Substitutions in a minibinder directed at a Tuberaceae ankyrin

The surface covered by the binder was formed mostly by loops of the target, an ankyrin from Tuberaceae, with a smaller contribution from its helices. It presented exposed aromatic rings among acidic, basic and polar groups. The binder was a helical protein of 63 residues. All structures and effects on binding described here were computed rather than measured.

Target sequence: MGRIGALKILLERPDIDVNVENQKQESPLQHLLGKGDEATLRALLQDKRVDVNRPSKNGRAPIHEAIRRNRTIILGMLMEDSRINVNSVGHGGWAPLHLAIRMRNDKAFHMALEHPDINVNAQDESGQTPLHFAVRWEVAHMLVALVKRRDVKFDLTNIFGRTAFKYAVESGQVELAQLFPPDAGRV

Starting binder: MREKILHILAVARAVYAGKPVSRENLERALRYLKEEIPPEIMEMYMPERERQELIKKIEELLK

Co-folded model of the target and the binder:
């Protein structure tokens, strides 16, 4: 019996918990995401009972797992789903943009950045924004994309009182500092 | 380990905001930073330069 065929039989039951976890404490969505089974996961997502935000046992939401595992097609499926919380936070308070920058995952970064509900100004547990992450991990092309956003805030400070620009200057990252607009975060 | 990191972050937040922190809490944060939490784990939360800066600020407050 194919995986999709078995899934369709299971989903015909109105009383089933489609989010029931296996012995590894994985929901069906998390399990299929881990396997990279795009076709079966696409079929599962057709069921409105699926919790597309249900974290794994490690506390990571499906969107974080898709970024971490570089499951770009599955990430796209999740991003298209109206139920998705694209701003879910994981370990360290990292939002999807933080994780995509840290992993240098260009596709995930742009998919997240282009989502209409994305918070480009999310602050992690140390007050770091995606701008701070792009400077810290020296990802110039992601920094360029972030500074072009009309909704990006340059004045947010981390717990050390530093804007991303101030952090770039104080770390001696002159090339990255030059990518900021003239008046952005110079306080 | 997470509790120790959260303590460090709370102390850092208070210290950089100019808020008072008890000597006991400063000493615990310093011990965690210098002796108990590997720097590579702490790197997830703060760059090494900020970690060293925080250590220095705590040491000054303990004088």
């Amino acid at each position: 019996m194919g995986r999709i065929g078995a899934l369709k039989i299971l989903l015909e039951r109105p009383d089933i918990d489609v989010n029931v976890e296996n012995q590894k404490q994985e929901s069906p969505l998390q399990h299929l995401l881990g396997k990279g089974d795009e076709a079966t996961l696409r079929a599962l997502l057709q069921d409105k009972r699926v919790d597309v935000n249900r974290p794994s046992k490690n506390g990571r939401a499906p969107i974080h797992e898709a970024i971490r595992r570089n499951r770009t097609i599955i990430l796209g499926m999740l991003m298209e789903d109206s139920r998705i919380n694209v701003n879910s936070v994981g370990h360290g308070g990292w939002a999807p943009l933080h994780l995509a920058i840290r992993m240098r995952n260009d596709k995930a970064f742009h998919m997240a950045l282009e989502h209409p509900d994305i918070n480009v100004n999310a602050q992690d547990e140390s007050g770091q924004t995606p701008l701070h992450f792009a400077v810290r991990w020296e990802v110039a092309h992601m920094l360029v994309a972030l500074v072009k956003r009309r909704d990006v805030k340059f004045d947010l400070t981390n717990i050390f009182g530093r804007t991303a620009f101030k952090y770039a200057v104080e770390s001696g990252q002159v090339e990255l500092a030059q990518l900021f607009p003239p008046d952005a975060g110079r306080v | 380990m997470r509790e120790k990191i959260l303590h460090i972050l709370a102390v850092a937040r208070a210290v950089y905001a100019g808020k008072p922190v008890s000597r006991e809490n400063l000493e615990r944060a310093l011990r965690y930073l210098k002796e108990e939490i590997p720097p590579e784990i702490m790197e997830m939360y703060m760059p090494e330069r900020e970690r060293q800066e925080l250590i220095k600020k705590i040491e000054e407050l303990l004088k």

In the starting model, binder helix 1 met target E125 through R2, L9 and R13, and target F160 through Y16. Binder E43, M44 and Y45, in helix 3, reached target R136, H91, W94, G92 and S126. In the following loop, M46 lay against target F160, and P47 against target R136 and Y167. Helix 4 supplied salt bridges, from R49 to target E170 and from E50 and E53 to target R162. Each mutant was made from, and compared with, the best design at that point, termed the template.

1. Computed against the starting design, L6I was strongly negative for binding. Binder L6, in helix 1, had only grazed target E125, yet the mutant could not be placed reliably on the target. So slight a contact did not explain the result, although the β-branched isoleucine may have suited the helix or its packing less well.

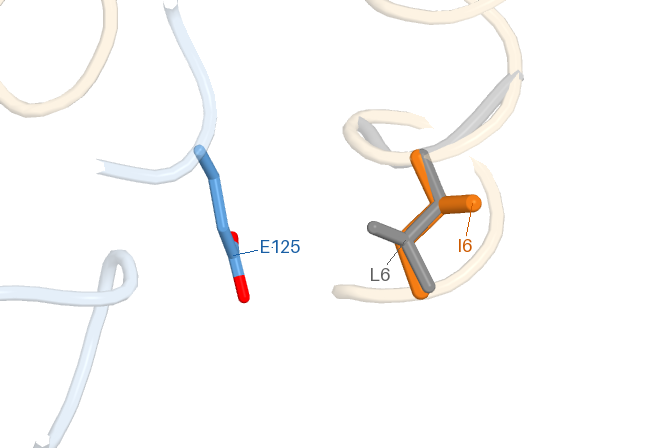
L6I overlaid on the template pose near target E125, with the old side chain in gray, the new one in orange and target residues in blue. The close-ups each come from a single predicted structure, whose polar contacts are dashed; a bond that most other predictions lack is treated as absent in the text.

2. Predicted affinity following E43A was much lower. Binder E43, in helix 3, had formed a backbone hydrogen bond to target R136, whereas the mutant had no dependable binding mode. Alanine retains that backbone, so the loss may instead have reflected removal of a long, polar side chain near the arginine.

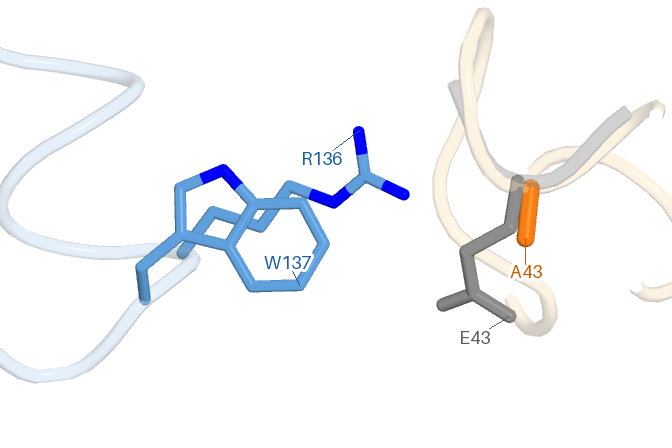
E43A overlaid on the template pose, with target R136 and W137.

3. In the presence of M44T, modelled binding appeared enhanced. Binder M44, in helix 3, had rested against target H91 and W94. Threonine gave up H91 but stayed against W94 and added a backbone hydrogen bond to it, suggesting that a shorter side chain let the main chain settle more favorably there. This mutant became the template.

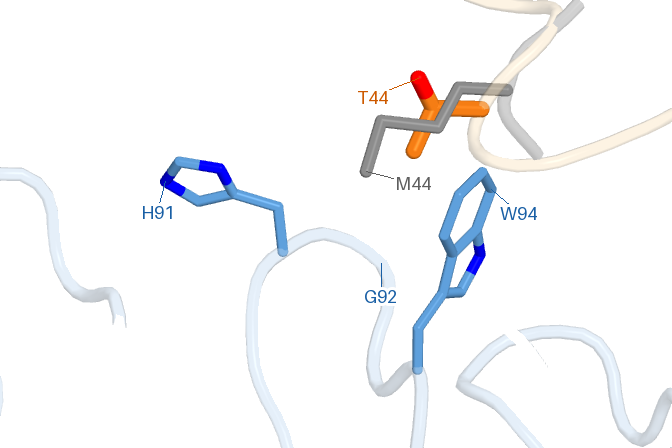
M44T with target H91, G92 and W94.

4. R2I sent the predicted affinity sharply down. Binder R2, in helix 1, had formed a salt bridge with target E125, and without it no convincing complex emerged. A hydrophobic side chain cannot pair with a carboxylate, which probably accounted for at least part of the loss. The template was retained.

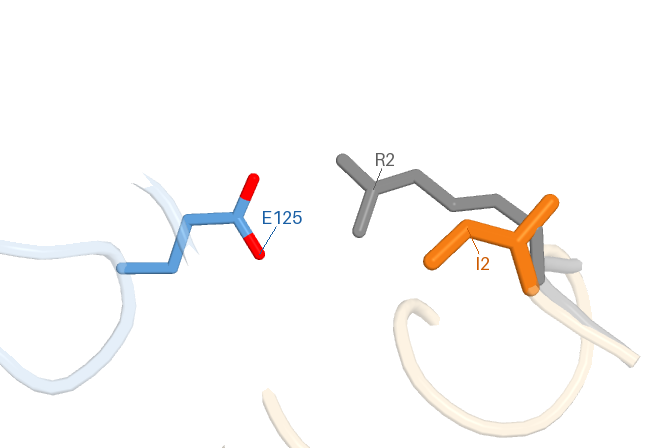
R2I overlaid on the template pose, with target E125.

5. Predicted binding after E50D remained comparable. Like the glutamate, aspartate at this helix 4 position lay against target F160 and formed a salt bridge with target R162, so the shorter acid evidently still reached. Binder L9 regained contact with target E125, and binder E43 formed a salt bridge with target R136, without net benefit. The substitution was not kept.

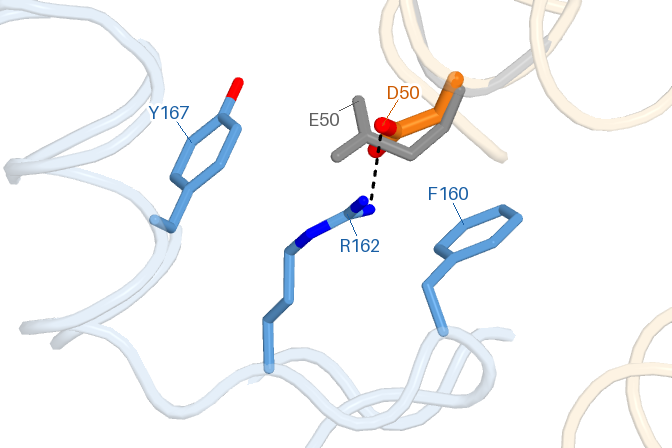
E50D with target F160, R162 and Y167.

6. Relative to the template, M46N was computed to be highly unfavorable for binding. Binder M46, in the loop after helix 3, had packed against target F160; the mutant found no well-defined position on the target. A short, polar amide was presumably a poor replacement for a flexible, nonpolar chain beside an aromatic ring.

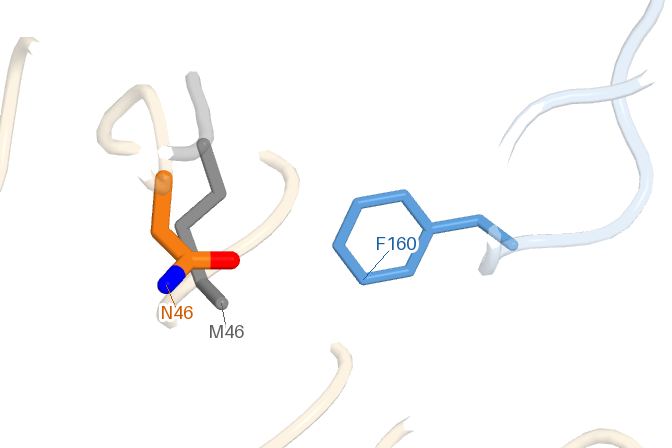
M46N shown with target F160.

7. The affinity predicted following P47A was higher. Binder P47, in the same loop, had packed against target R136 and Y167, which alanine only brushed. Binder Y45, however, gained a backbone hydrogen bond to target Q128. Removing the proline ring may have let the neighboring backbone adjust, outweighing the lost packing. The template now carried M44T/P47A.

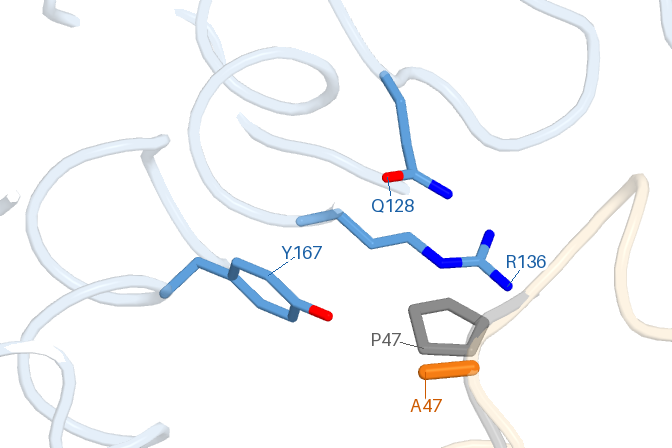
P47A with target Q128, R136 and Y167.

8. With E43Q, modelled binding appeared unaffected. Glutamine preserved the backbone hydrogen bond from this binder position to target R136. Taken with E43A, this suggested that the length or polarity of the side chain mattered more than its negative charge. E43 was retained.

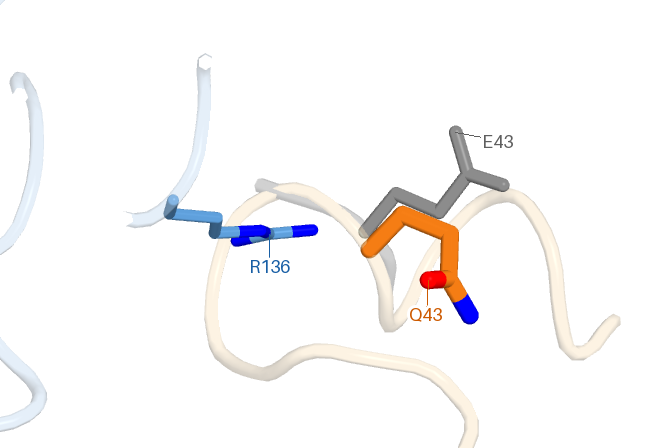
E43Q with target R136.

9. L9I left the predicted affinity essentially level. Binder L9, in helix 1, had lain against target E125, whereas isoleucine lay against target I159. One packing contact apparently compensated for the other, and an exchange that had been costly at position 6 was tolerated here. The template was unchanged.

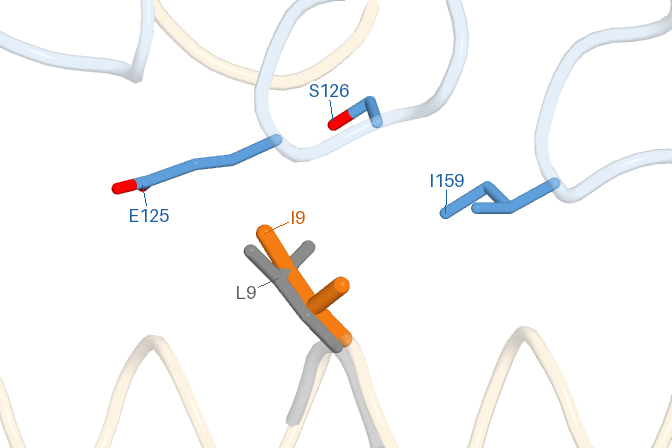
L9I with target E125, S126 and I159.

10. Predicted binding deteriorated after R2M. Methionine made no lasting contact with the target in place of the salt bridge to E125, and binder Y45 lost its backbone hydrogen bond to target Q128. The penalty was smaller than that of R2I on an earlier template, but both results implied that the positive charge was useful. R2 was retained.

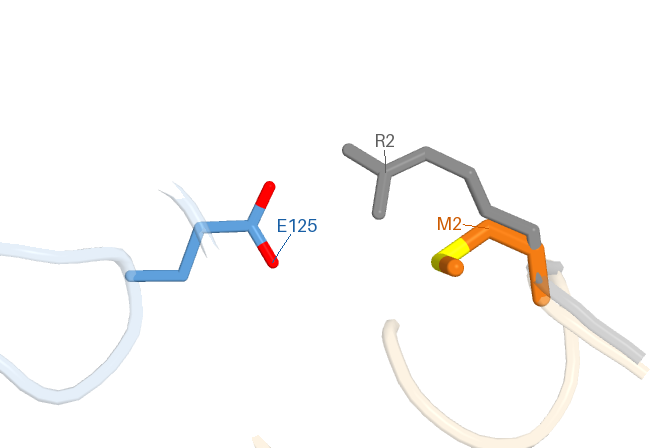
R2M with target E125.

11. Y45N was computed to bind far less well than the template. Binder Y45, in helix 3, had packed against target G92 while its backbone hydrogen-bonded to target S126 and Q128. Asparagine kept only the bond to S126. Glycine leaves its main chain exposed for a flat ring to cover, which the small amide probably could not do.

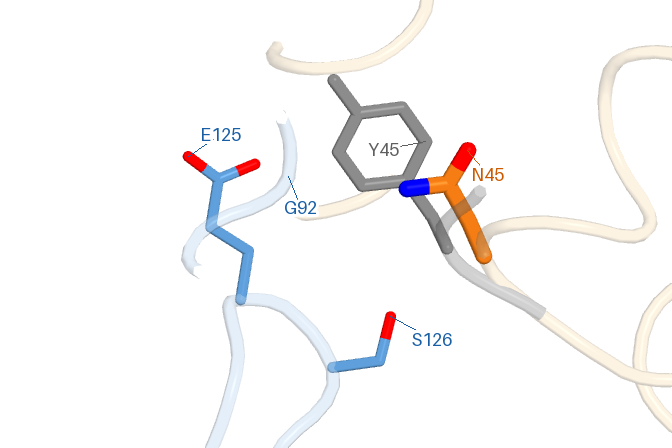
Y45N with target G92, E125 and S126.

12. Following Y45E, predicted affinity was also much lower. The contacts of binder Y45 with target G92, S126 and Q128 gave way to an uncertain placement of the whole binder. Loss of the ring was the likely common cause, perhaps aggravated here by a negative charge near target D124 and E125.

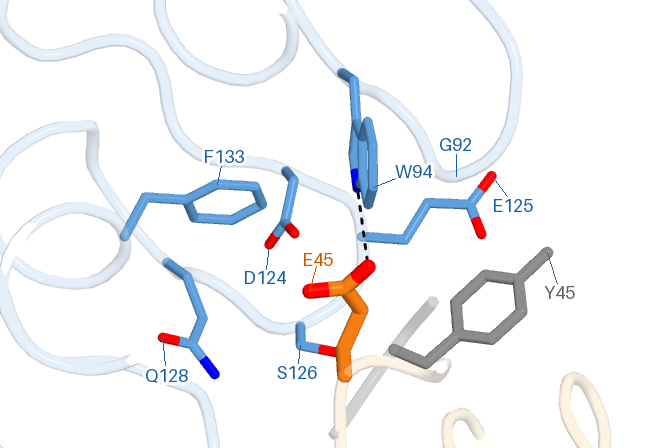
Y45E with target G92, W94, D124, E125, S126 and Q128.

13. In the presence of M46E, modelled binding appeared greatly diminished. In this template, binder M46 both packed against target F160 and made a backbone hydrogen bond to target R136; the mutant yielded no trustworthy complex. Glutamate approaches methionine in length, so this result and M46N together pointed to a need for nonpolar character.

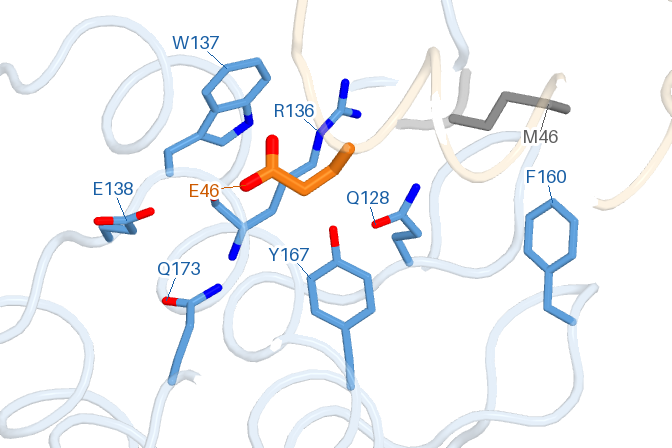
M46E overlaid on the template pose, with target residues including R136, F160 and Y167.

14. A47D moved the predicted affinity up. Where binder A47 had only skimmed target R136 and Y167, aspartate packed against Y167 and hydrogen-bonded to it. A short carboxylate is a good acceptor for a tyrosine hydroxyl, and it plausibly restored contact without the constraint of proline. The template became M44T/P47D relative to the start.

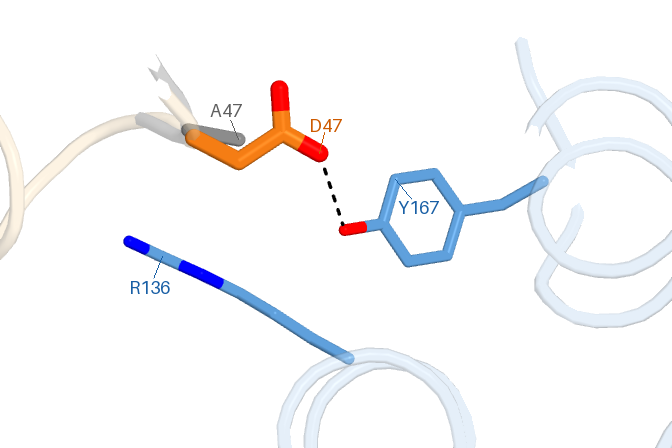
A47D with target R136 and Y167.

15. After E50I, predicted binding remained about the same. In this template, binder E50 hydrogen-bonded to target N158 and lay against target F160. Isoleucine kept only the F160 contact, and binder Y45 lost its backbone bond to target Q128. Nonpolar packing may have offset these losses, and an acid was evidently dispensable here. The substitution was not adopted.

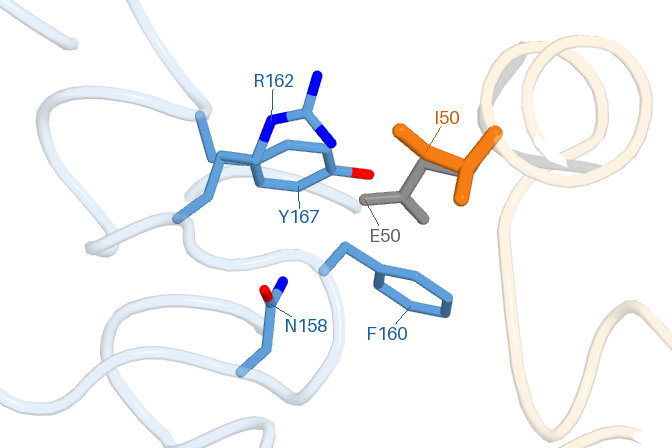
E50I with target N158, F160, R162 and Y167.

16. Computed against the template, D47G was negative for binding. Glycine lost the packing and hydrogen bond to target Y167 and made only marginal contact with target R136. The hydrogen bonds from binder Y45 to target Q128 and from binder E50 to target N158 also disappeared. Flexibility alone therefore seemed no substitute for a side chain engaging Y167, and D47 was retained.

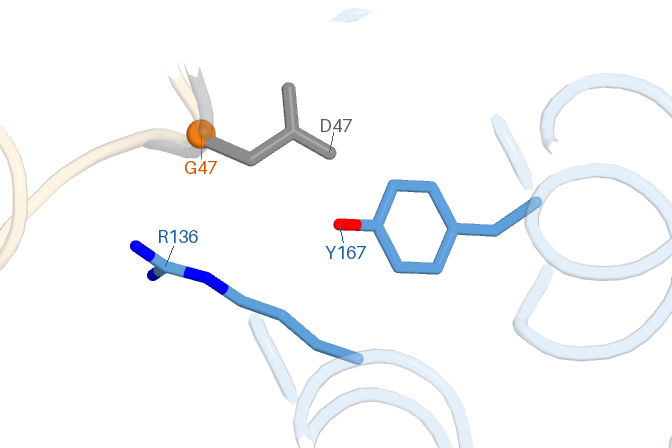
D47G with target R136 and Y167.

17. Predicted affinity following Y45N, now made on the D47 template, was again far lower. Asparagine kept the backbone bond to target S126 but lost target G92 and Q128. Nearby backbone hydrogen bonds were rearranged: target R136 switched from binder E43 to M42, and binder T44 switched from target W94 to Q128. The tyrosine thus appeared to help hold this segment in register.

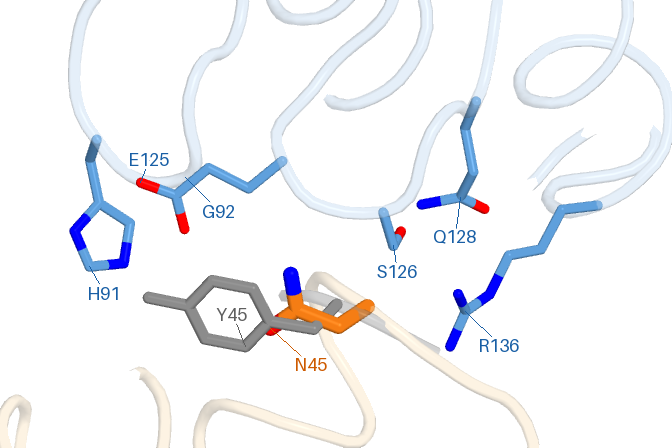
Y45N with target H91, G92, E125, S126, Q128 and R136.

18. With E50K, modelled binding appeared much weaker. Lysine stayed against target F160 and exchanged the hydrogen bond to target N158 for a salt bridge with target E170, while binder E43 gained one with target R136. However, hydrogen bonds from binder R13, Y45 and M46 to target E125, Q128 and R136, respectively, were lost. Since acidic and neutral residues had been tolerated, a positive charge near target R162 may have unsettled the wider interface.

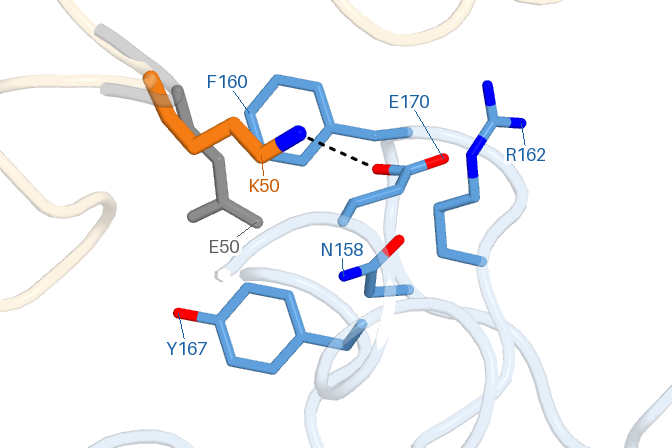
E50K with target N158, F160, R162, Y167 and E170.

The best design overall was M44T/P47D, reached through M44T, P47A and A47D. It was predicted to bind far better than the starting design, with a confidently modelled interface.

Final binder: MREKILHILAVARAVYAGKPVSRENLERALRYLKEEIPPEIMETYMDERERQELIKKIEELLK

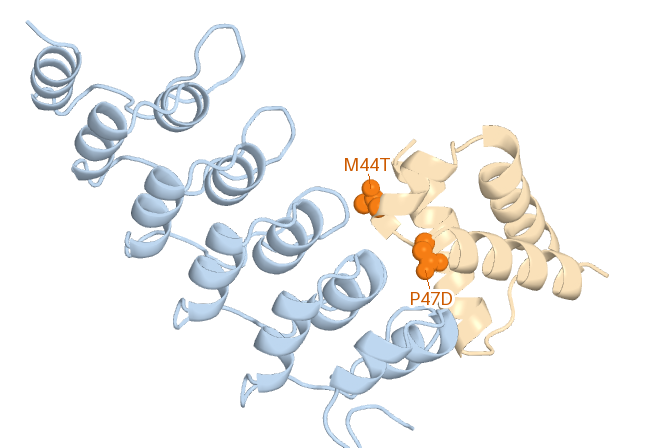
The final complex, with the target in pale blue, the binder in pale orange and the side chains that differ from the start as orange spheres.

The predictions favored an interface centered on binder residues 43 to 47. They preferred a long, polar residue at 43 near target R136, threonine over methionine at 44 against target W94, tyrosine at 45 over target G92, nonpolar methionine at 46 against target F160, and aspartate at 47 bonded to target Y167. In helix 1 they favored arginine at 2, paired with target E125, and leucine at 6, while position 9 accepted leucine or isoleucine. Position 50, beside target F160, accepted an acid or isoleucine. Binder R13, Y16 and E53 also contacted the target but were not varied. The predictions argued against hydrophobic replacements for R2, isoleucine at 6, alanine at 43, asparagine or glutamate at 45 or 46, proline or glycine at 47, and lysine at 50.